# Mutating a minibinder against a DUF861 domain-containing protein

The target was a DUF861 domain-containing protein from Pseudaminobacter arsenicus.

Target sequence: MVRIHEANAEKVTTNDLPTRTDGNPVHDSWPVFKNVNEKVRSGIWQSSAGAWVTEISGYTEFCYLIEGEALVTDQDGRVNHIKAGDAFVMPDGFTGRWEVAQFVKKYFVIANT

Starting binder sequence: MLEFLSPSLSDEELRRRARIGMAFLFRLQKAGKLTAKESVKAQIEVLRRYRKIMEEQKKKKQQ

Predicted complex (target, then binder):
Amino acid sequence: MVRIHEANAEKVTTNDLPTRTDGNPVHDSWPVFKNVNEKVRSGIWQSSAGAWVTEISGYTEFCYLIEGEALVTDQDGRVNHIKAGDAFVMPDGFTGRWEVAQFVKKYFVIANT
Amino acid sequence: MLEFLSPSLSDEELRRRARIGMAFLFRLQKAGKLTAKESVKAQIEVLRRYRKIMEEQKKKKQQ
């Protein structure tokens, strides 16, 4: 059994992607688990305030929001307000825009599809 | 918008221009000149163009 906890991974920070269109959001991840072929990955991710676009290709992502909230607009123009306690899936082929006013932290599971 | 992202640009300049382009499209949405659907779609097309150029440049550097 692998516990998903920040102490079980080294933090990885990214902030150089062009997808970060507003503010200076800092994206941190803790890649706690990878299976042997690395097709299944799980951990913790967080962002400071800002906005960015996302395209998911070649994988599907399950998320559970631990803390904070976000607005996620999909390519159909539907705005989803996601808050702590919400679970959601970004399936393979998902495109959208995230907006975070203060902070967001989530558990994730990514599986290649 | 033609030639805004070009294979002749450095990686840093490509990244900077892609960010500017996507940010501009979101500003048009906030000004009421694009719907949310139009804005997201257009921003994703900029991202896809950026990624395609970067992948092509990576292949050339590996020759």

All structures and binding outcomes described here were computed, and none came from an experiment.

1. A18S/Q43L, with one mutation in each of the binder's two helices, was expected to be a weaker binder than the starting design. In helix 1, A18 had rested against target P18, which serine only grazed. In helix 2, leucine kept the contact of Q43 with target V53 and added target T21, but could not replace its hydrogen bond to target R97. Binder R19 also traded its hydrogen bonds to the target backbone for a salt bridge with target D16. Either mutation could have been responsible, and the starting design remained the incumbent.

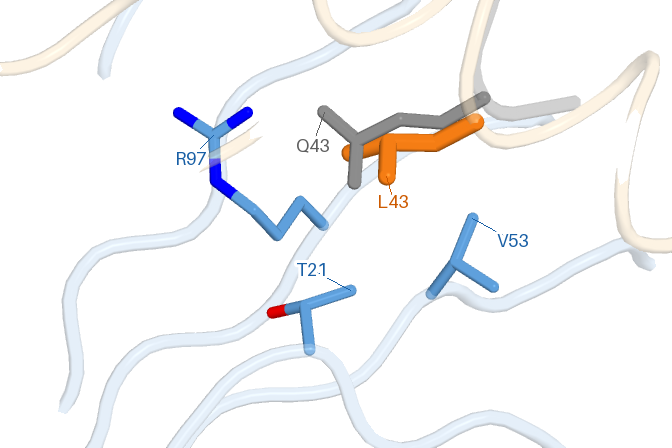
Binder Q43L near target T21, V53 and R97, with the old side chain in gray, the new one in orange and target residues in blue. These views use one predicted model apiece and draw its polar contacts as dashes; only those that persist from model to model count as bonds in the text.

2. A36L, in helix 2, was expected to make a much weaker binder. The alanine had lightly brushed target T73 and G77, and with leucine in its place the binder could not be positioned reliably. There may have been too little room beside these strand residues for a larger side chain, although no dependable structure was available to confirm it.

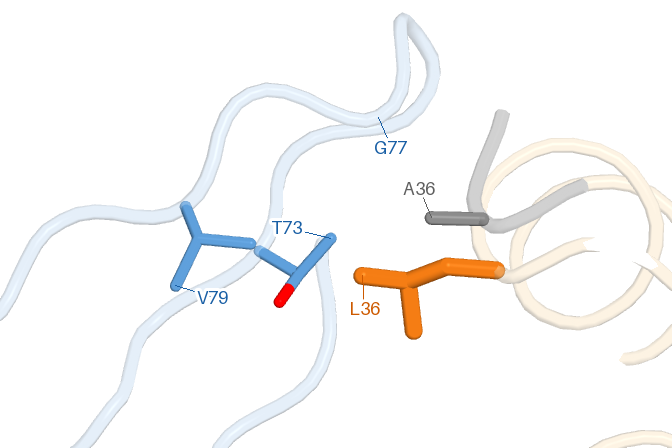
Binder A36L with target T73, G77 and V79.

3. With I44M, also in helix 2, the prediction was a weaker binder. Isoleucine had sat against target V53, E55 and T95, and methionine kept all of these while also reaching target T54. The contacts therefore did not explain the decline. One possibility is that a flexible methionine cost more to hold in place than a compact, branched isoleucine.

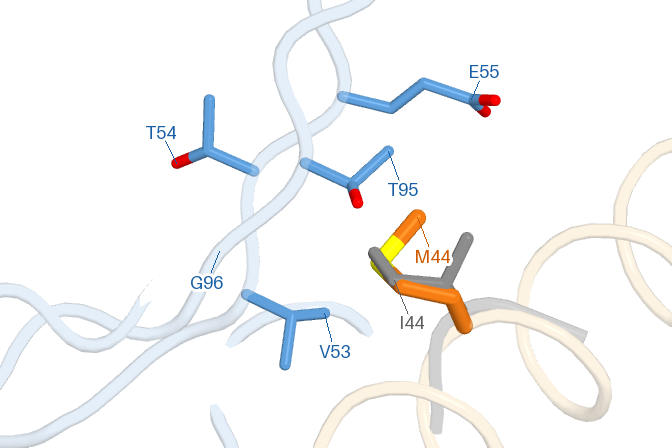
Binder I44M among target V53, T54, E55, T95 and G96.

4. The helix 2 pair Q43K/L47Q was expected to give a far weaker binder. Q43 had touched target V53 and hydrogen-bonded to target R97, while L47 had leaned on target T19. The variant had no trustworthy placement. A lysine near the positive R97 and a polar replacement for a packing leucine were both plausible liabilities, but their effects could not be separated.

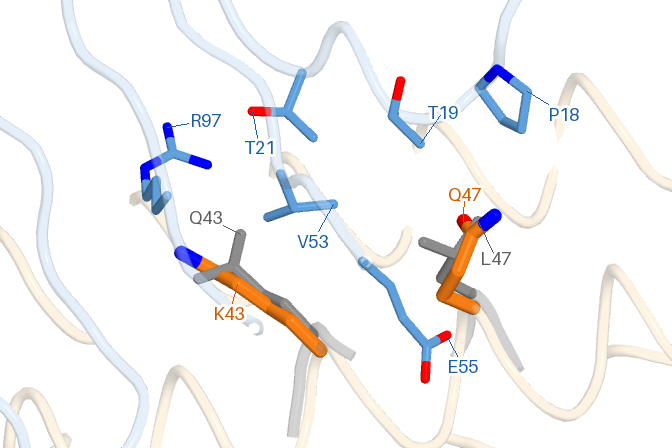
Binder Q43K/L47Q laid onto the earlier design's pose, with target P18, T19, T21, V53, E55 and R97.

5. R19Q, in helix 1, was expected to make a much stronger binder. Arginine had lain against target P18 and R20, hydrogen-bonding to the backbone of target R20 and G23. Glutamine stayed against R20 but bonded instead to target D16 and the backbone of target L17. Binder R15 gained a salt bridge with target D16, and binder L47 reached target V53. A neutral amide, able to donate and accept hydrogen bonds, probably suited this loop better than a positive charge beside the target's arginine. This variant became the incumbent.

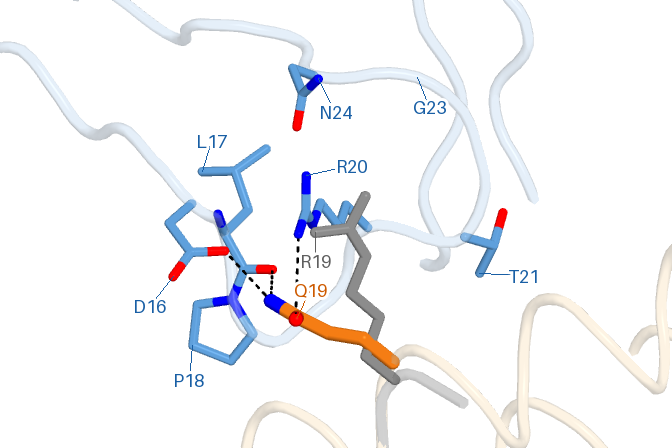
Binder R19Q beside target D16, L17, P18, R20, T21, G23 and N24.

6. Q19M/M22Q, both in helix 1, yielded what was expected to be a much weaker binder than the incumbent. Methionine at position 19 still touched target R20 but could not make the hydrogen bonds to target D16 and L17. Glutamine at position 22 preserved the packing against target T19 and T21 and added hydrogen bonds to the backbone of target P18, T19 and R20. Exchanging the two side chains thus created new bonds without a net benefit, suggesting that the amide's location mattered.

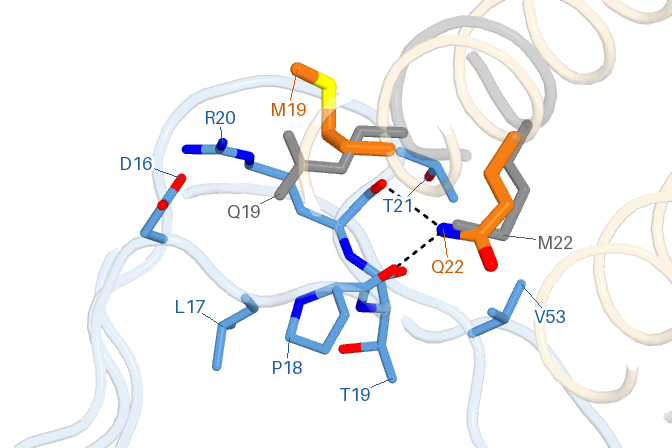
Binder Q19M/M22Q with target D16 through T21 and V53.

7. For Q43Y, in helix 2, the expectation was a weaker binder. Tyrosine lay against target T21, V53 and R97, but glutamine's hydrogen bond to R97 was gone. Contacts also changed in helix 1, where Q19 lost its bond to target D16 while gaining one to the backbone of target P18, and F26 exchanged target E99 for target D22. The ring may have been accommodated only at the expense of its neighbors.

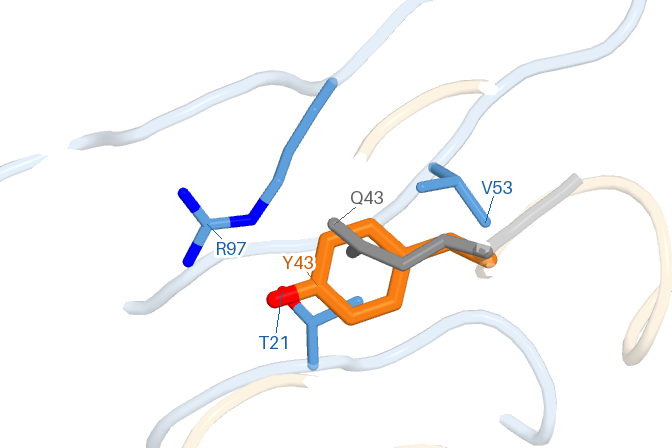
Binder Q43Y with target T21, V53 and R97.

8. The K60A variant was expected to be about as strong a binder as the incumbent. This position lay near the end of helix 2, and neither lysine nor alanine made a lasting contact with the target, which probably explained why removing the charge mattered so little. The mutation was not carried forward.

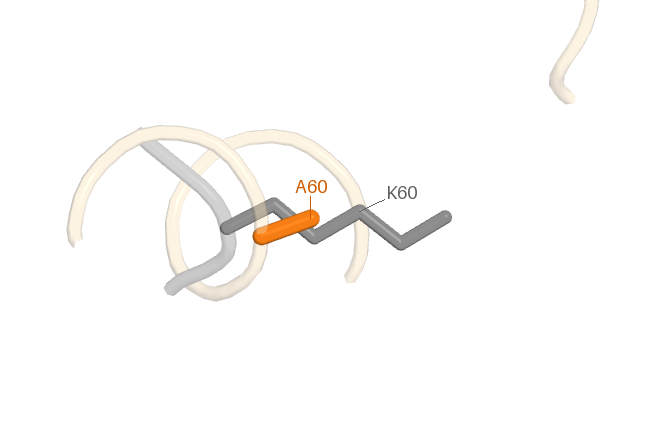
Binder K60A, with no target residue close enough to be drawn.

9. F26L/I44V shrank a hydrophobic side chain in each helix, and a far weaker binder was expected. F26 had spanned target R97 and E99, whereas leucine reached only R97. I44 had spanned target V53 and T95, whereas valine reached only T95. New contacts elsewhere, including a salt bridge from binder R16 to target D16, did not compensate. Reduced coverage of the target's strands was a likely cause, though each mutation's share was unknown.

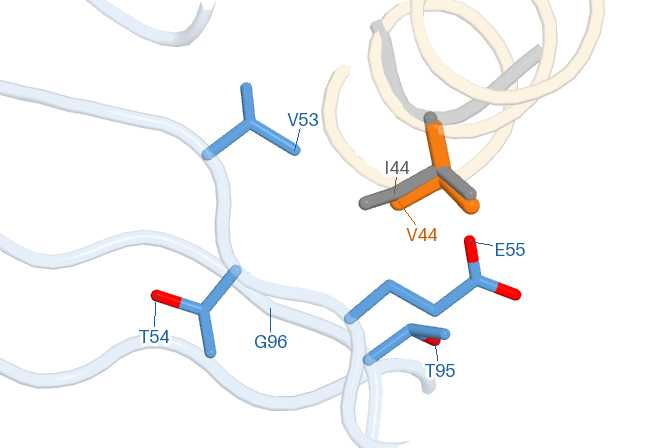
Binder I44V among target V53, T54, E55, T95 and G96.

10. R15I, in helix 1, was expected to produce a weaker binder. Isoleucine maintained the arginine's packing against target P18 but had no charge with which to pair with target D16. The salt bridge therefore appeared to contribute something that contact with the proline alone could not supply.

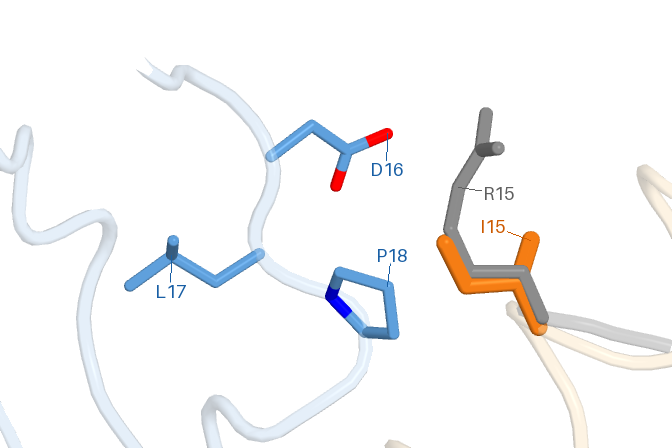
Binder R15I beside target D16, L17 and P18.

11. With R48Y in helix 2, the design was expected to be a much weaker binder. Arginine had both rested against target E55 and formed a salt bridge with it, while tyrosine found no persistent partner on the target. A long, flexible, positive side chain seemed better matched to this acidic strand residue than a neutral ring.

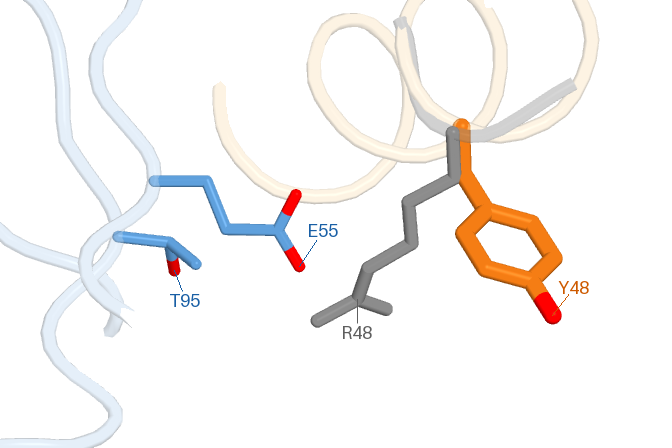
Binder R48Y with target E55 and T95.

12. The helix 1 variant A23S/Q29E was expected to be a stronger binder. Alanine had simply touched target T21, whereas serine hydrogen-bonded to its backbone. Q29 had made no sustained contact, whereas glutamate formed a salt bridge with target R97. Nearby, binder K30 paired with target E99, despite also approaching the positive R97, and binder F26 reached target D22. Matching the target's R97 and E99 with opposite charges was a plausible source of the gain, but neither mutation was tested alone. Both joined R19Q in the incumbent.

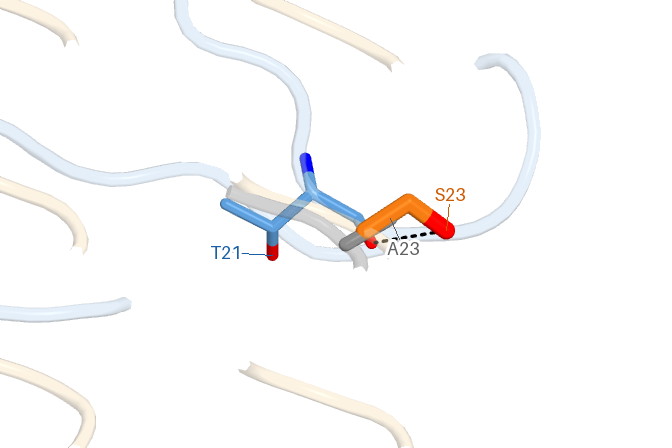
Binder A23S beside target T21.

13. M22G removed a side chain from helix 1, and the result was expected to be a stronger binder. Methionine had pressed against target T19 and T21, while glycine scarcely reached T21. Binder Q19 gained packing against target L17, and binder S23 lost its hydrogen bond to the target backbone. These contacts did not readily explain the improvement, especially as glycine usually destabilizes helices. Removing bulk may have let the target's loop settle more comfortably. The mutation was kept in the new incumbent.

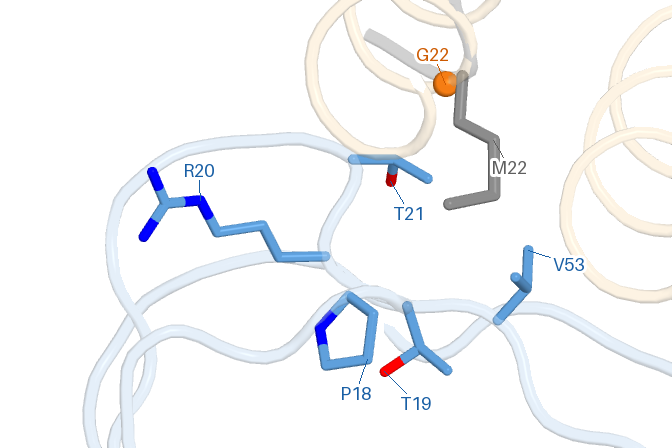
Binder M22G with target P18, T19, R20, T21 and V53.

14. R48F, in helix 2, led to a design expected to be a weaker binder. Phenylalanine still lay against target E55 but could not form arginine's salt bridge. Binder R51 paired with E55 instead, and binder E12 came close to the similarly charged target D16. Together with the tyrosine variant, this suggested that position 48 benefited from its positive charge, even when a neighboring arginine could reach the same partner.

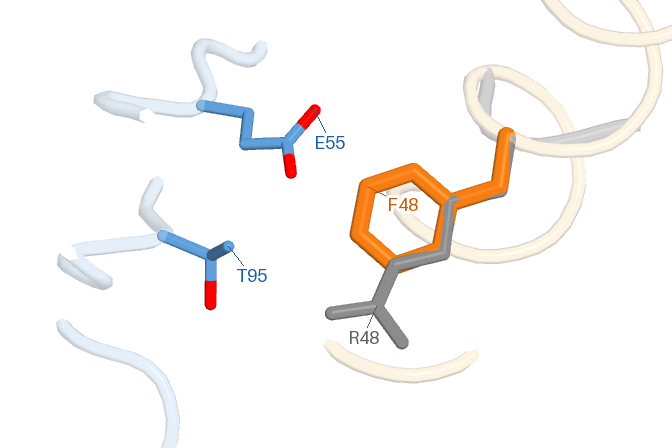
Binder R48F with target E55 and T95.

15. K30Y/Q43W put an aromatic residue in each helix and was expected to give a far weaker binder. In the incumbent, K30 had formed a salt bridge with target E99, and Q43 had fitted against target T21 and V53, by then without its bond to target R97. No reliable arrangement of the complex emerged for the variant. Loss of the charge pair, crowding by tryptophan, or both could have been responsible.

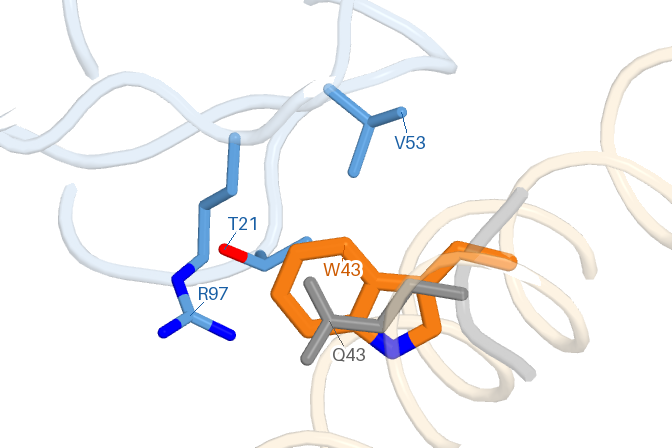
Binder Q43W with target T21, V53 and R97.

16. For R15M/Q19K, both in helix 1, a much weaker binder was predicted. Methionine retained the contact with target P18 but lost arginine's salt bridge to target D16. Lysine formed its own bridge to D16, in place of glutamine's hydrogen bonds to target D16, L17 and R20 and its packing along that loop. Binder R16 also lost its pairing with D16. The new charge pair was apparently a poor substitute for the whole network.

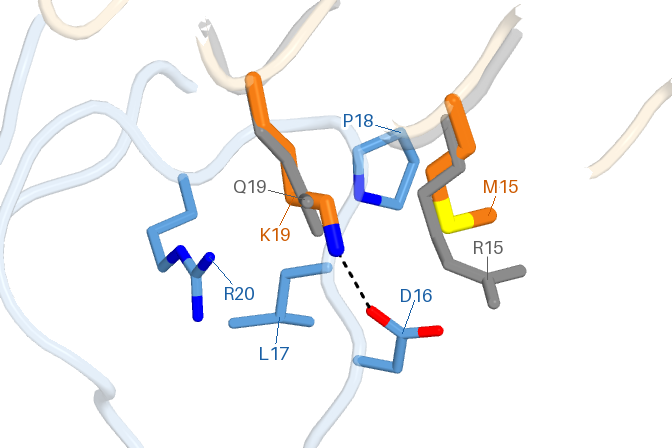
Binder R15M/Q19K beside target D16, L17, P18 and R20.

17. I44Q/Y50M, in helix 2, was expected to be a much weaker binder. Glutamine hydrogen-bonded to target E55 and T95 and stayed against T95, but gave up isoleucine's contact with target V53. Methionine only skimmed target P18, where tyrosine had packed. The binder also shifted on the target, and its R15 and R16 lost their salt bridges to target D16. The original side chains may have helped hold the binder in register, although their separate roles were unresolved.

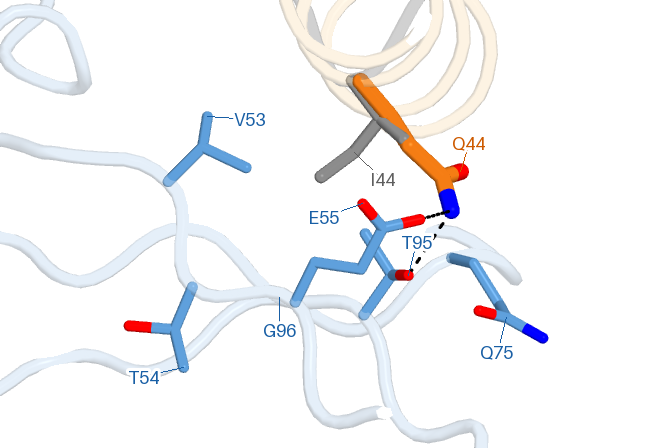
Binder I44Q among target V53, T54, E55, Q75, T95 and G96.

18. R15D reversed a charge in helix 1, and the variant was expected to be a far weaker binder. Arginine had contacted target D16 and P18 and formed a salt bridge with D16, while the short aspartate hardly reached P18. Binder R16 lost its salt bridge to D16 as well, and binder Q19 lost its bond to that residue's backbone. Lost packing and repulsion between acids could explain why the penalty was larger than for isoleucine. The incumbent was retained.

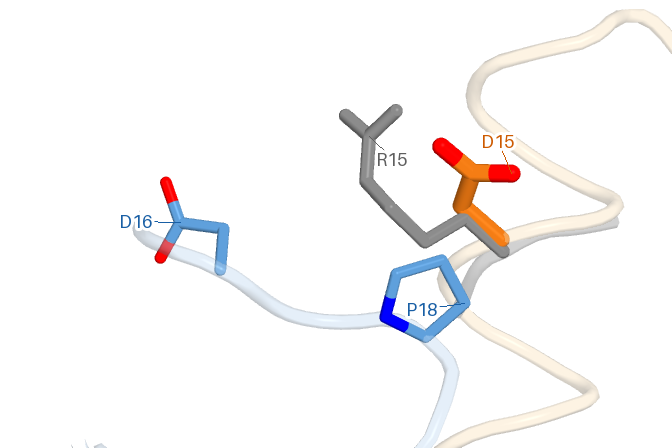
Binder R15D beside target D16 and P18.

The best design overall was variant 13, which carried R19Q/M22G/A23S/Q29E. Its interface was predicted with confidence, and it was expected to be a much stronger binder than the starting design.

Final binder sequence: MLEFLSPSLSDEELRRRAQIGGSFLFRLEKAGKLTAKESVKAQIEVLRRYRKIMEEQKKKKQQ

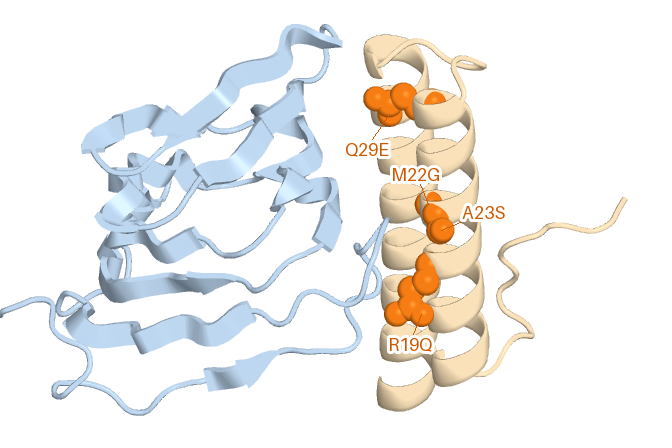
The final complex, with the target in pale blue, the binder in pale orange and the side chains that differ from the start as orange spheres.

Along the target's loop from D16 to D22, the predictions favored a binder with arginine at position 15 to pair with D16 and cover P18, and glutamine at position 19 to hydrogen-bond along the loop. Binder R16 and Y50 added contacts to target D16 and P18, respectively. Glycine was preferred to methionine at binder position 22.

Across the target's strands, the favored binder combined hydrophobic packing with complementary charges. Its F26, V40, I44 and L47 covered a surface that included target V53, T73, T95 and R97, and isoleucine was preferred to methionine at position 44. Binder R48 paired with target E55, binder K30 with target E99, and binder E29 with target R97, although E29 was only tested together with S23. Every variant that replaced the binder's glutamine at position 43 was expected to be weaker.

On the binder, the predictions argued against removing the positive charges at positions 15 and 48, adding bulk at 36 or aromatic rings at 43, and shrinking 26 and 44 together. They favored side chains whose size and charge suited their surroundings, and extra contacts alone did not reliably make a stronger predicted binder.